User: How can an antibody grip a site that mixes exposed hydrophobic side chains, backbone groups needing hydrogen bonds, and charges of both signs? My target is a GATA-type domain-containing protein from Physalacriaceae.

Target sequence: MTEYPSLFTDSEMQKWGLECGIGWEGLIRQICDELKGKDVAFTQIKEIFGKLRIYVGKADRETRRYLEDMEKKSGKVCEKCGRTGDLAVSNGWLFATCEECAKERGREFRWLEDVQKEQSR

Starting Fv: VH: QVQLVQSGAEVKKPGSSVKVSCKASGYTFTDTMISWVRQAPGQGLEYLGYIIPLVDSVNYNDKFKGRVTITADKSTSTAYMELSSLRSEDTAVYYCARRDGSRGSMEEEVWGQGTMVTVSS VL: DVVMTQSPLSLPVTLGQPASISCRSSQSLLDSDGNTNLYWFQQRPGQSPRRLIYKVSNRDSGVPDRFSGSGSGTDFTLKISRVEAEDVGVYYCMQDFQPPFTFGQGTKLEIK

This is the structural model for those sequences.
């Protein structure tokens, strides 16, 4: 992102860009705003198992905790549209989705919470 | 350097259980899926199930459901597969495999060296 | 379960000649994101399986360009343009379109 030049200095980050859905753009901007002015640079930003995963070079403990919290929060934000959502499972894939976007996929899905409740019974 | 190192070969009696370990190193354990696959002597590959440690999500092949338990210990970066009520037809090499959790471009898939489990009276 | 059927199951080949392995799935592997969830693995004698091709046609890092994958829907092909001695082993197609993930029966490639 050109609005945050100090955060996006890493060559691999520049080469690949954001490897996630546009619905998380708001979260990523919020993270960038929080980290602005700190001595931190992203090395990779991607989706892994329906959650945002943010890799950094050097970072203090407070920054790493903040990123972990935001990564956790991403599972409640639809990766496609940015509305409130949850983790869903479809054909072995985990993705963060609202109900509308999940239905638009045209494939059967189940909420991860429901799958886990059935397994604990 | 990414590695999966499995526990050693085992000889078991019918009706007993076996627990195979798979220790990961050289990568972030929680960013991957660990799958378990077996291969009977002279036979093809057969999927047992997977675990996604990040969210404690498991999936089992229904053929083995009720006999297979897959767990992970994040503190030691180790996955486990336990097969109970062993039969002679469970004699096989058991593999763990690491899969990338990304839906887009896929990173290297890494396999353990295999664990021979022999079930005989 | 998605059934994966390979042909041939045994493939003797002369060094330097092409080889072709077919895989058919019992249902389409095309998902709603436009991905076709078909993979090719190689297992050399005495070794663990190794992924060669992901999502039909993408070679993994370090896989020689003599290996290529193609196909769509339910019909897929792995080709080796010029077989080398190191290519001996068993080749499997696999799907992760839906659990349980399933493999083809394997194709044993041998040098004639």
């Amino acid at each position: 992102m050109t609005e945050y030049p100090s955060l996006f200095t890493d060559s691999e980050m520049q080469k690949w860009g954001l490897e996630c859905g546009i619905g998380w753009e708001g979260l990523i901007r919020q993270i960038c705003d929080e980290l602005k002015g700190k001595d931190v640079a992203f090395t990779q930003i991607k989706e892994i198992f329906g959650k945002l995963r943010i890799y950094v070079g050097k970072a203090d403990r407070e920054t790493r905790r903040y990123l972990e919290d935001m990564e956790k929060k991403s599972g409640k934000v639809c990766e496609k549209c940015g509305r409130t959502g949850d983790l869903a499972v479809s054909n072995g894939w985990l993705f963060a989705t609202c109900e509308e976007c999940a239905k638009e996929r045209g494939r059967e899905f189940r909420w991860l919470e429901d799958v886990q409740k059935e397994q604990s019974r | 350097q990414v590695q999966l190192v499995q526990s050693g070969a085992e000889v078991k009696k019918p009706g007993s259980s076996v627990k195979v370990s798979c220790k990961a190193s050289g990568y972030t354990f929680t960013d991957t899926m660990i799958s378990w696959v077996r291969q009977a002597p002279g036979q093809g590959l057969e999927y047992l199930g997977y675990i996604i440690p990040l969210v404690d999500s498991v999936n089992y092949n229904d053929k083995f459901k009720g006999r297979v338990t897959i767990t992970a210990d994040k503190s030691t970066s180790t996955a486990y597969m336990e097969l109970s009520s062993l039969r002679s037809e469970d004699t096989a090499v058991y593999y763990c495999a690491r899969r990338d959790g990304s839906r887009g471009s896929m990173e290297e898939e890494v396999w353990g060296q295999g664990t021979m489990v022999t079930v005989s009276s | 379960d998605v059934v994966m059927t390979q042909s041939p199951l045994s493939l003797p080949v002369t060094l330097g000649q092409p080889a072709s392995i077919s895989c058919r799935s019992s249902q389409s592997l095309l998902d709603s994101d436009g991905n076709t969830n078909l993979y090719w693995f190689q297992q050399r004698p005495g070794q663990s399986p190794r992924r060669l091709i992901y999502k039909v046609s993408n070679r993994d890092s370090g896989v020689p360009d003599r290996f290529s994958g193609s196909g769509s829907g339910t019909d897929f092909t792995l080709k080796i343009s010029r077989v080398e001695a190191e290519d001996v082993g068993v080749y499997y197609c696999m799907q992760d379109f839906q659990p349980p993930f399933t493999f083809g029966q394997g194709t044993k490639l041998e040098i004639k």

Model: It has to cover the greasy surfaces without stranding the polar groups beside them. Every structure and binding outcome here comes from computation, not experiment. H: and L: mark the antibody's heavy and light chains, target residues have no prefix, and numbering is sequential along each chain. The parent sequence means the best design so far.

User: H:E107N replaces a glutamate salt-bridged to K46. I need a binder at least as good as the parent sequence. Does this mutant clear that bar?

Model: Yes, it is predicted to match it. The asparagine finds no lasting partner, while H:R103 gains a backbone hydrogen bond to E47. The salt bridge seems dispensable, and the parent sequence stays.

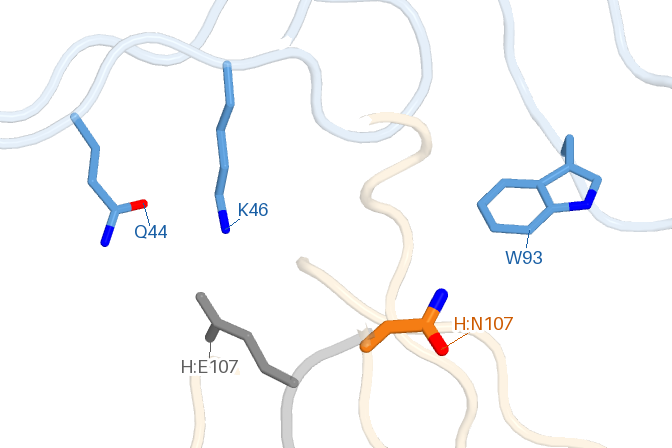
H:E107N near Q44, K46 and W93, with the old side chain gray, the new one orange and target residues blue. Dashes in these pictures mark polar contacts in a single prediction; the text goes by what most predictions agree on, which may be fewer bonds.

User: Consider H:M33W/L:D31H. The methionine rests against F49, and the aspartate grazes R107. Does the pair raise, lower or preserve binding?

Model: It preserves predicted binding, and neither mutation is kept. The tryptophan reaches both F49 and W93, while the histidine skims S90, W93 and R105. The added aromatic contact brings no evident net benefit.

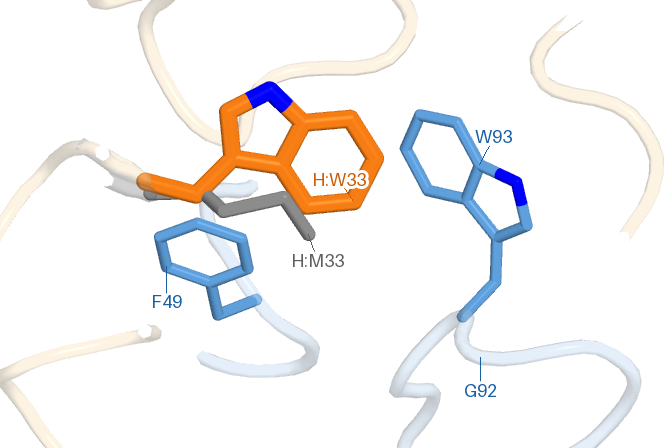
H:M33W beside F49, G92 and W93.

User: H:I52 lies against F49 and L94. Is the H:I52L mutant a stronger binder than the parent sequence?

Model: No, it is modelled as equivalent, so isoleucine stays. Leucine covers the same residues, which may explain the tie, although the antibody shifts and loses backbone hydrogen bonds to Q116 and Q119.

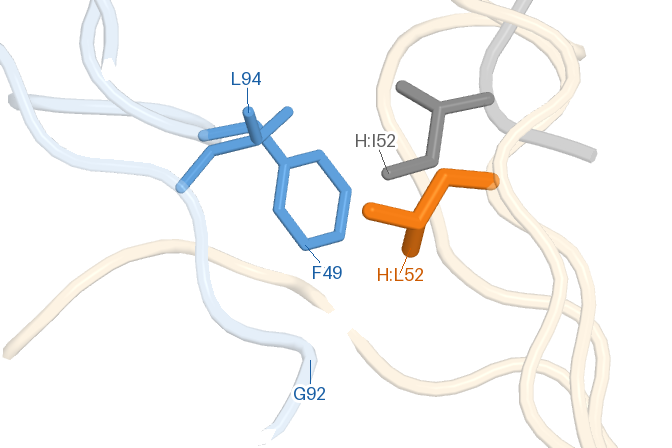
H:I52L among F49, G92 and L94.

User: H:T32 brushes F49, and H:G104 has no stable contact. What does H:T32S/H:G104S do to affinity?

Model: It raises predicted affinity, and both mutations enter the parent sequence. H:S32 still only brushes F49, but H:S104 hydrogen-bonds to the backbone of E19, and H:S102 to that of E47. Better anchoring of CDR-H3 is plausible, though neither mutation can take the credit alone.

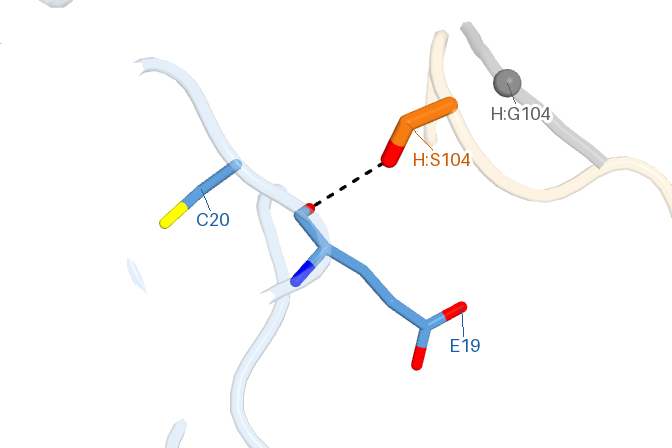
H:G104S with E19 and C20.

User: H:D56 makes a backbone hydrogen bond to Q119. Would H:D56N bind more weakly or more strongly?

Model: More strongly, the prediction says, so it is carried forward. That bond persists, H:I52 regains L94, and H:V55 recovers its backbone bond to Q116. Removing the charge may help CDR-H2 settle against this partly hydrophobic surface.

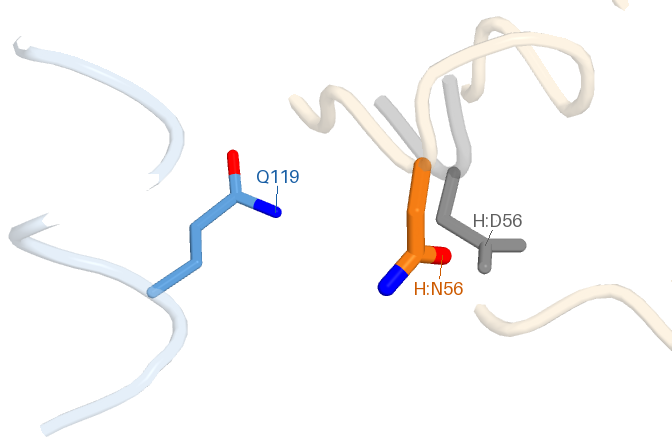
H:D56N next to Q119.

User: H:G101 hydrogen-bonds backbone to backbone with F49, and L:D96 makes a backbone bond to N91. Is H:G101Y/L:D96E at least as good as the parent sequence?

Model: No, its predicted binding falls short, and it is dropped. Tyrosine lies against F49 and W93, glutamate grazes W93, and both hydrogen bonds vanish as the antibody shifts. Glycine may permit a close backbone approach that a ring obstructs, but either mutation could be responsible.

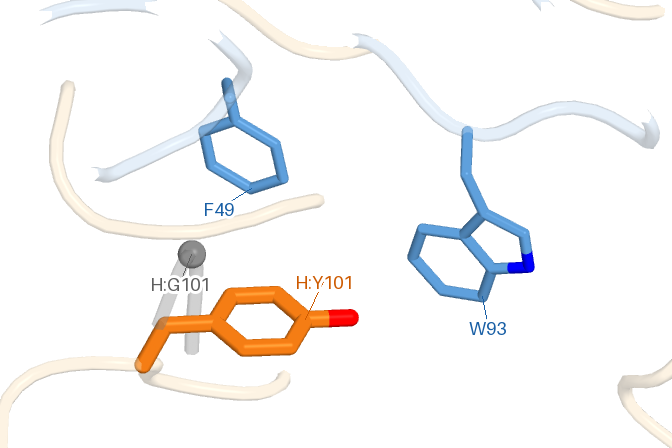
H:G101Y near F49 and W93, with the old binder overlaid on the new pose.

User: Consider H:D31Y/L:D96G. H:D31 touches I48 and forms a salt bridge with R53, while L:D96 has its bond to N91. Does binding rise, fall or hold?

Model: Predicted binding falls sharply, so both aspartates stay. Tyrosine touches I48 and hydrogen-bonds to R53 but cannot pair with its charge. Glycine makes no lasting contact, and H:R99 loses its bond to N91. Damage at both places may contribute.

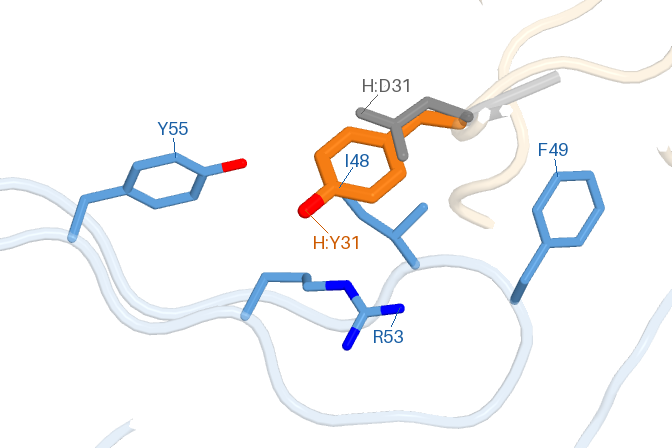
H:D31Y among I48, F49, R53 and Y55.

User: H:V55 nestles against L94 and L112, with a backbone bond to Q116. L:F97 leans on R107, with backbone bonds to it and N91. Is H:V55D/L:F97Y a stronger binder?

Model: No, it is predicted to be far weaker and is discarded. Tyrosine still engages R107 but loses N91, the aspartate has no steady partner, and the antibody moves. Placing a charge against leucines is a likely cost, though the pair does not isolate it.

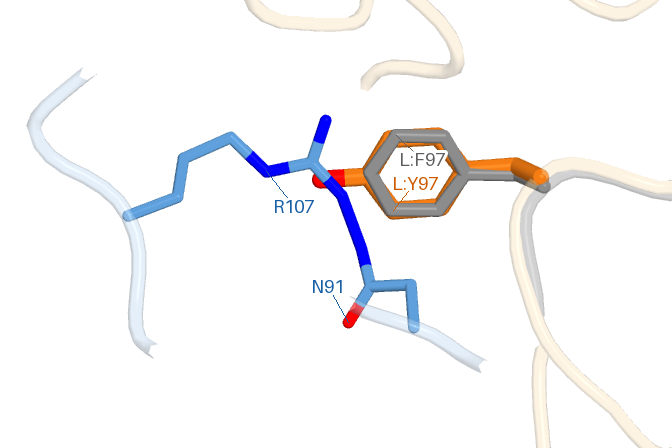
L:F97Y near N91 and R107, with the old binder overlaid on the new pose.

User: H:S32 only skims F49. What does H:S32V do to affinity?

Model: It lowers computed affinity, so serine stays. Valine skims F49 too, and the contacts do not explain the loss.

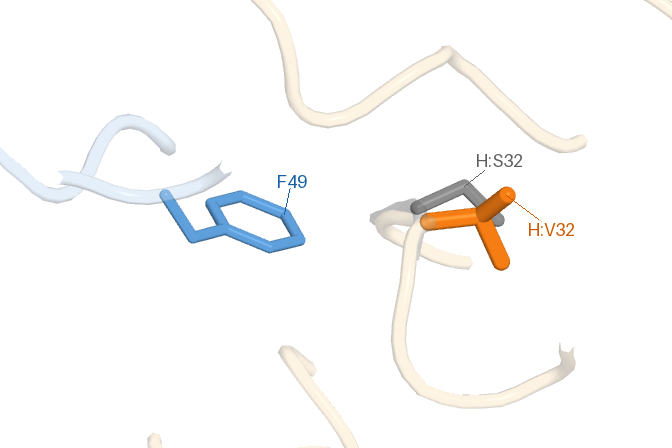
H:S32V beside F49.

User: H:S104 touches E19 and bonds to its backbone, while L:F97 engages N91 and R107. Would H:S104K/L:F97D bind more weakly or more strongly?

Model: Probably neither, as the predictions are roughly equal, and the parent sequence stands. Lysine lies along E19 and C20 without the hydrogen bond. The new aspartate keeps the N91 bond and forms a salt bridge with R107, while L:D31 loses its own. Gains and losses may cancel.

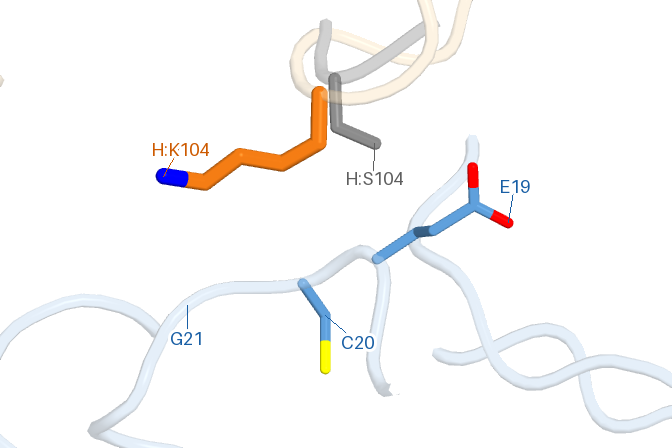
H:S104K alongside E19, C20 and G21.

User: H:S57 hardly reaches V89, V115 and Q119. Does H:S57V at least match the parent sequence?

Model: Yes, it surpasses it in predicted binding and takes its place. Valine sits against V115 on the target's helix. That hydrophobic match probably outweighs the loss of the H:N56 backbone bond to Q119.

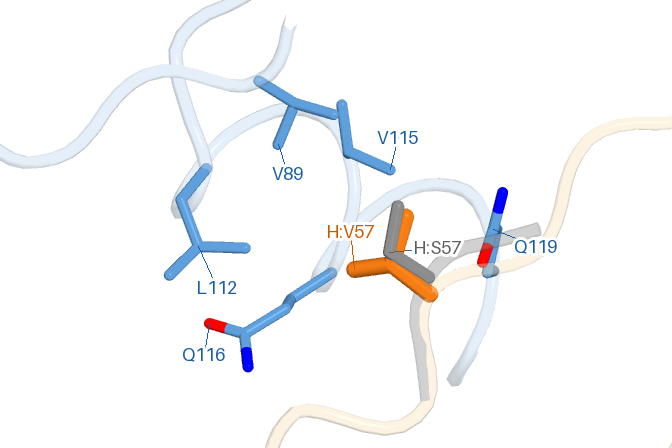
H:S57V with V89, L112, V115, Q116 and Q119.

User: Consider H:S32W, at the serine that grazes F49. Does it raise, lower or preserve binding?

Model: It preserves modelled binding and is not adopted. Even tryptophan scarcely meets F49, suggesting that this position offers little packing. Elsewhere, L:D33 gains a salt bridge with R105.

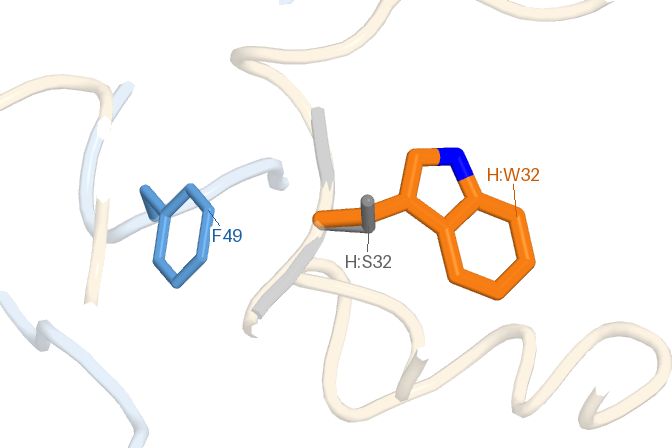
H:S32W near F49.

User: H:S32G/L:P99V changes that same serine and a proline resting on N91. Is this mutant a stronger binder?

Model: Yes, it is predicted to be stronger and becomes the parent sequence. Glycine still grazes F49 and valine still rests on N91, so the contacts offer no explanation. Both mutations allow more backbone freedom, which might help the loops settle.

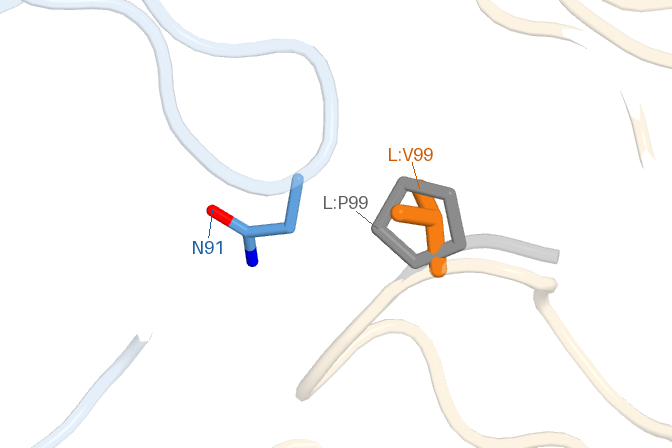
L:P99V beside N91.

User: H:V58 makes a backbone bond to Q119. H:R99 lies against W93 and hydrogen-bonds to the backbones of N91 and G92. What does H:V58Q/H:R99I do to affinity?

Model: It greatly lowers predicted affinity and is rejected. Glutamine adds a hydrogen bond to Q119, but isoleucine has no stable contact, and CDR-H2 loses packing on G92, L94 and V115. Losing arginine's reach and hydrogen-bond donors is a plausible cause, though the glutamine may contribute.

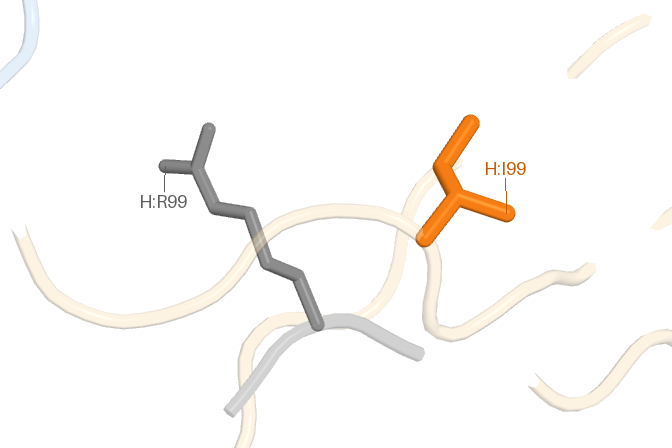
H:R99I, with the old binder overlaid on the new pose and no target residue close enough to draw.

User: H:V55 still touches L94 and L112 and bonds to Q116. Would H:V55H bind more weakly or more strongly?

Model: More weakly, by prediction, so valine stays. Histidine keeps those contacts, but H:I52 loses G92. A larger, more polar ring probably suits the leucines less well.

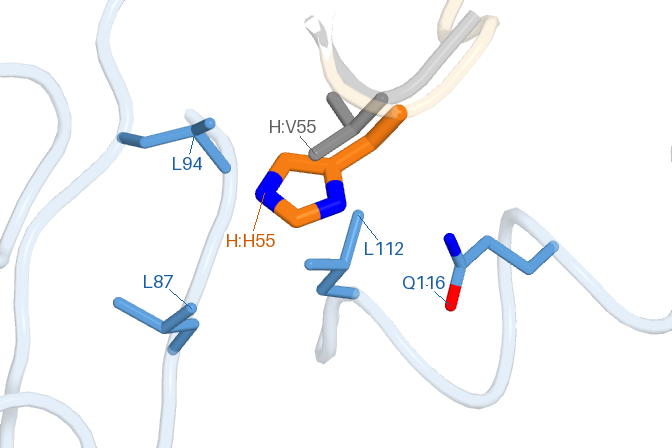
H:V55H among L87, L94, L112 and Q116.

User: Which design is best overall, and what does this target want?

Model: The best carries H:T32G/H:D56N/H:S57V/H:G104S/L:P99V. It is predicted to bind far better than the start, with a confidently modelled interface.

Final sequence: VH: QVQLVQSGAEVKKPGSSVKVSCKASGYTFTDGMISWVRQAPGQGLEYLGYIIPLVNVVNYNDKFKGRVTITADKSTSTAYMELSSLRSEDTAVYYCARRDGSRSSMEEEVWGQGTMVTVSS VL: DVVMTQSPLSLPVTLGQPASISCRSSQSLLDSDGNTNLYWFQQRPGQSPRRLIYKVSNRDSGVPDRFSGSGSGTDFTLKISRVEAEDVGVYYCMQDFQVPFTFGQGTKLEIK

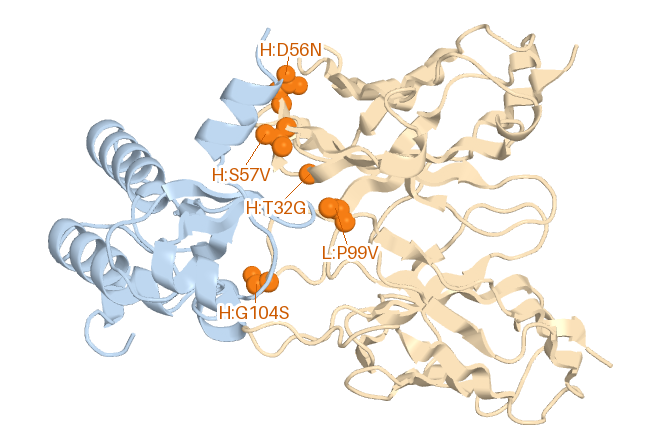
The final complex, with the target pale blue, the binder pale orange and side chains that differ from the start as orange spheres.

The predictions favor aliphatic side chains in CDR-H2: H:I52 against F49 and L94, H:V55 against L94 and L112, and H:V57 against V115, with neutral H:N56 alongside. In CDR-H3 they favor hydrogen bonds to the target's backbone, from long H:R99 and small H:G101, H:S102 and H:S104. Complementary charges pair H:D31 with R53, H:R103 with E47 and E79, and L:D31 with R107, while CDR-L3 gathers around N91.

They disfavor histidine in place of H:V55 and, for unclear reasons, valine at H:32. On the less certain evidence of paired mutations, they also argue against an acid at H:55, bulk at H:101, and replacing H:D31, H:R99 or L:D96.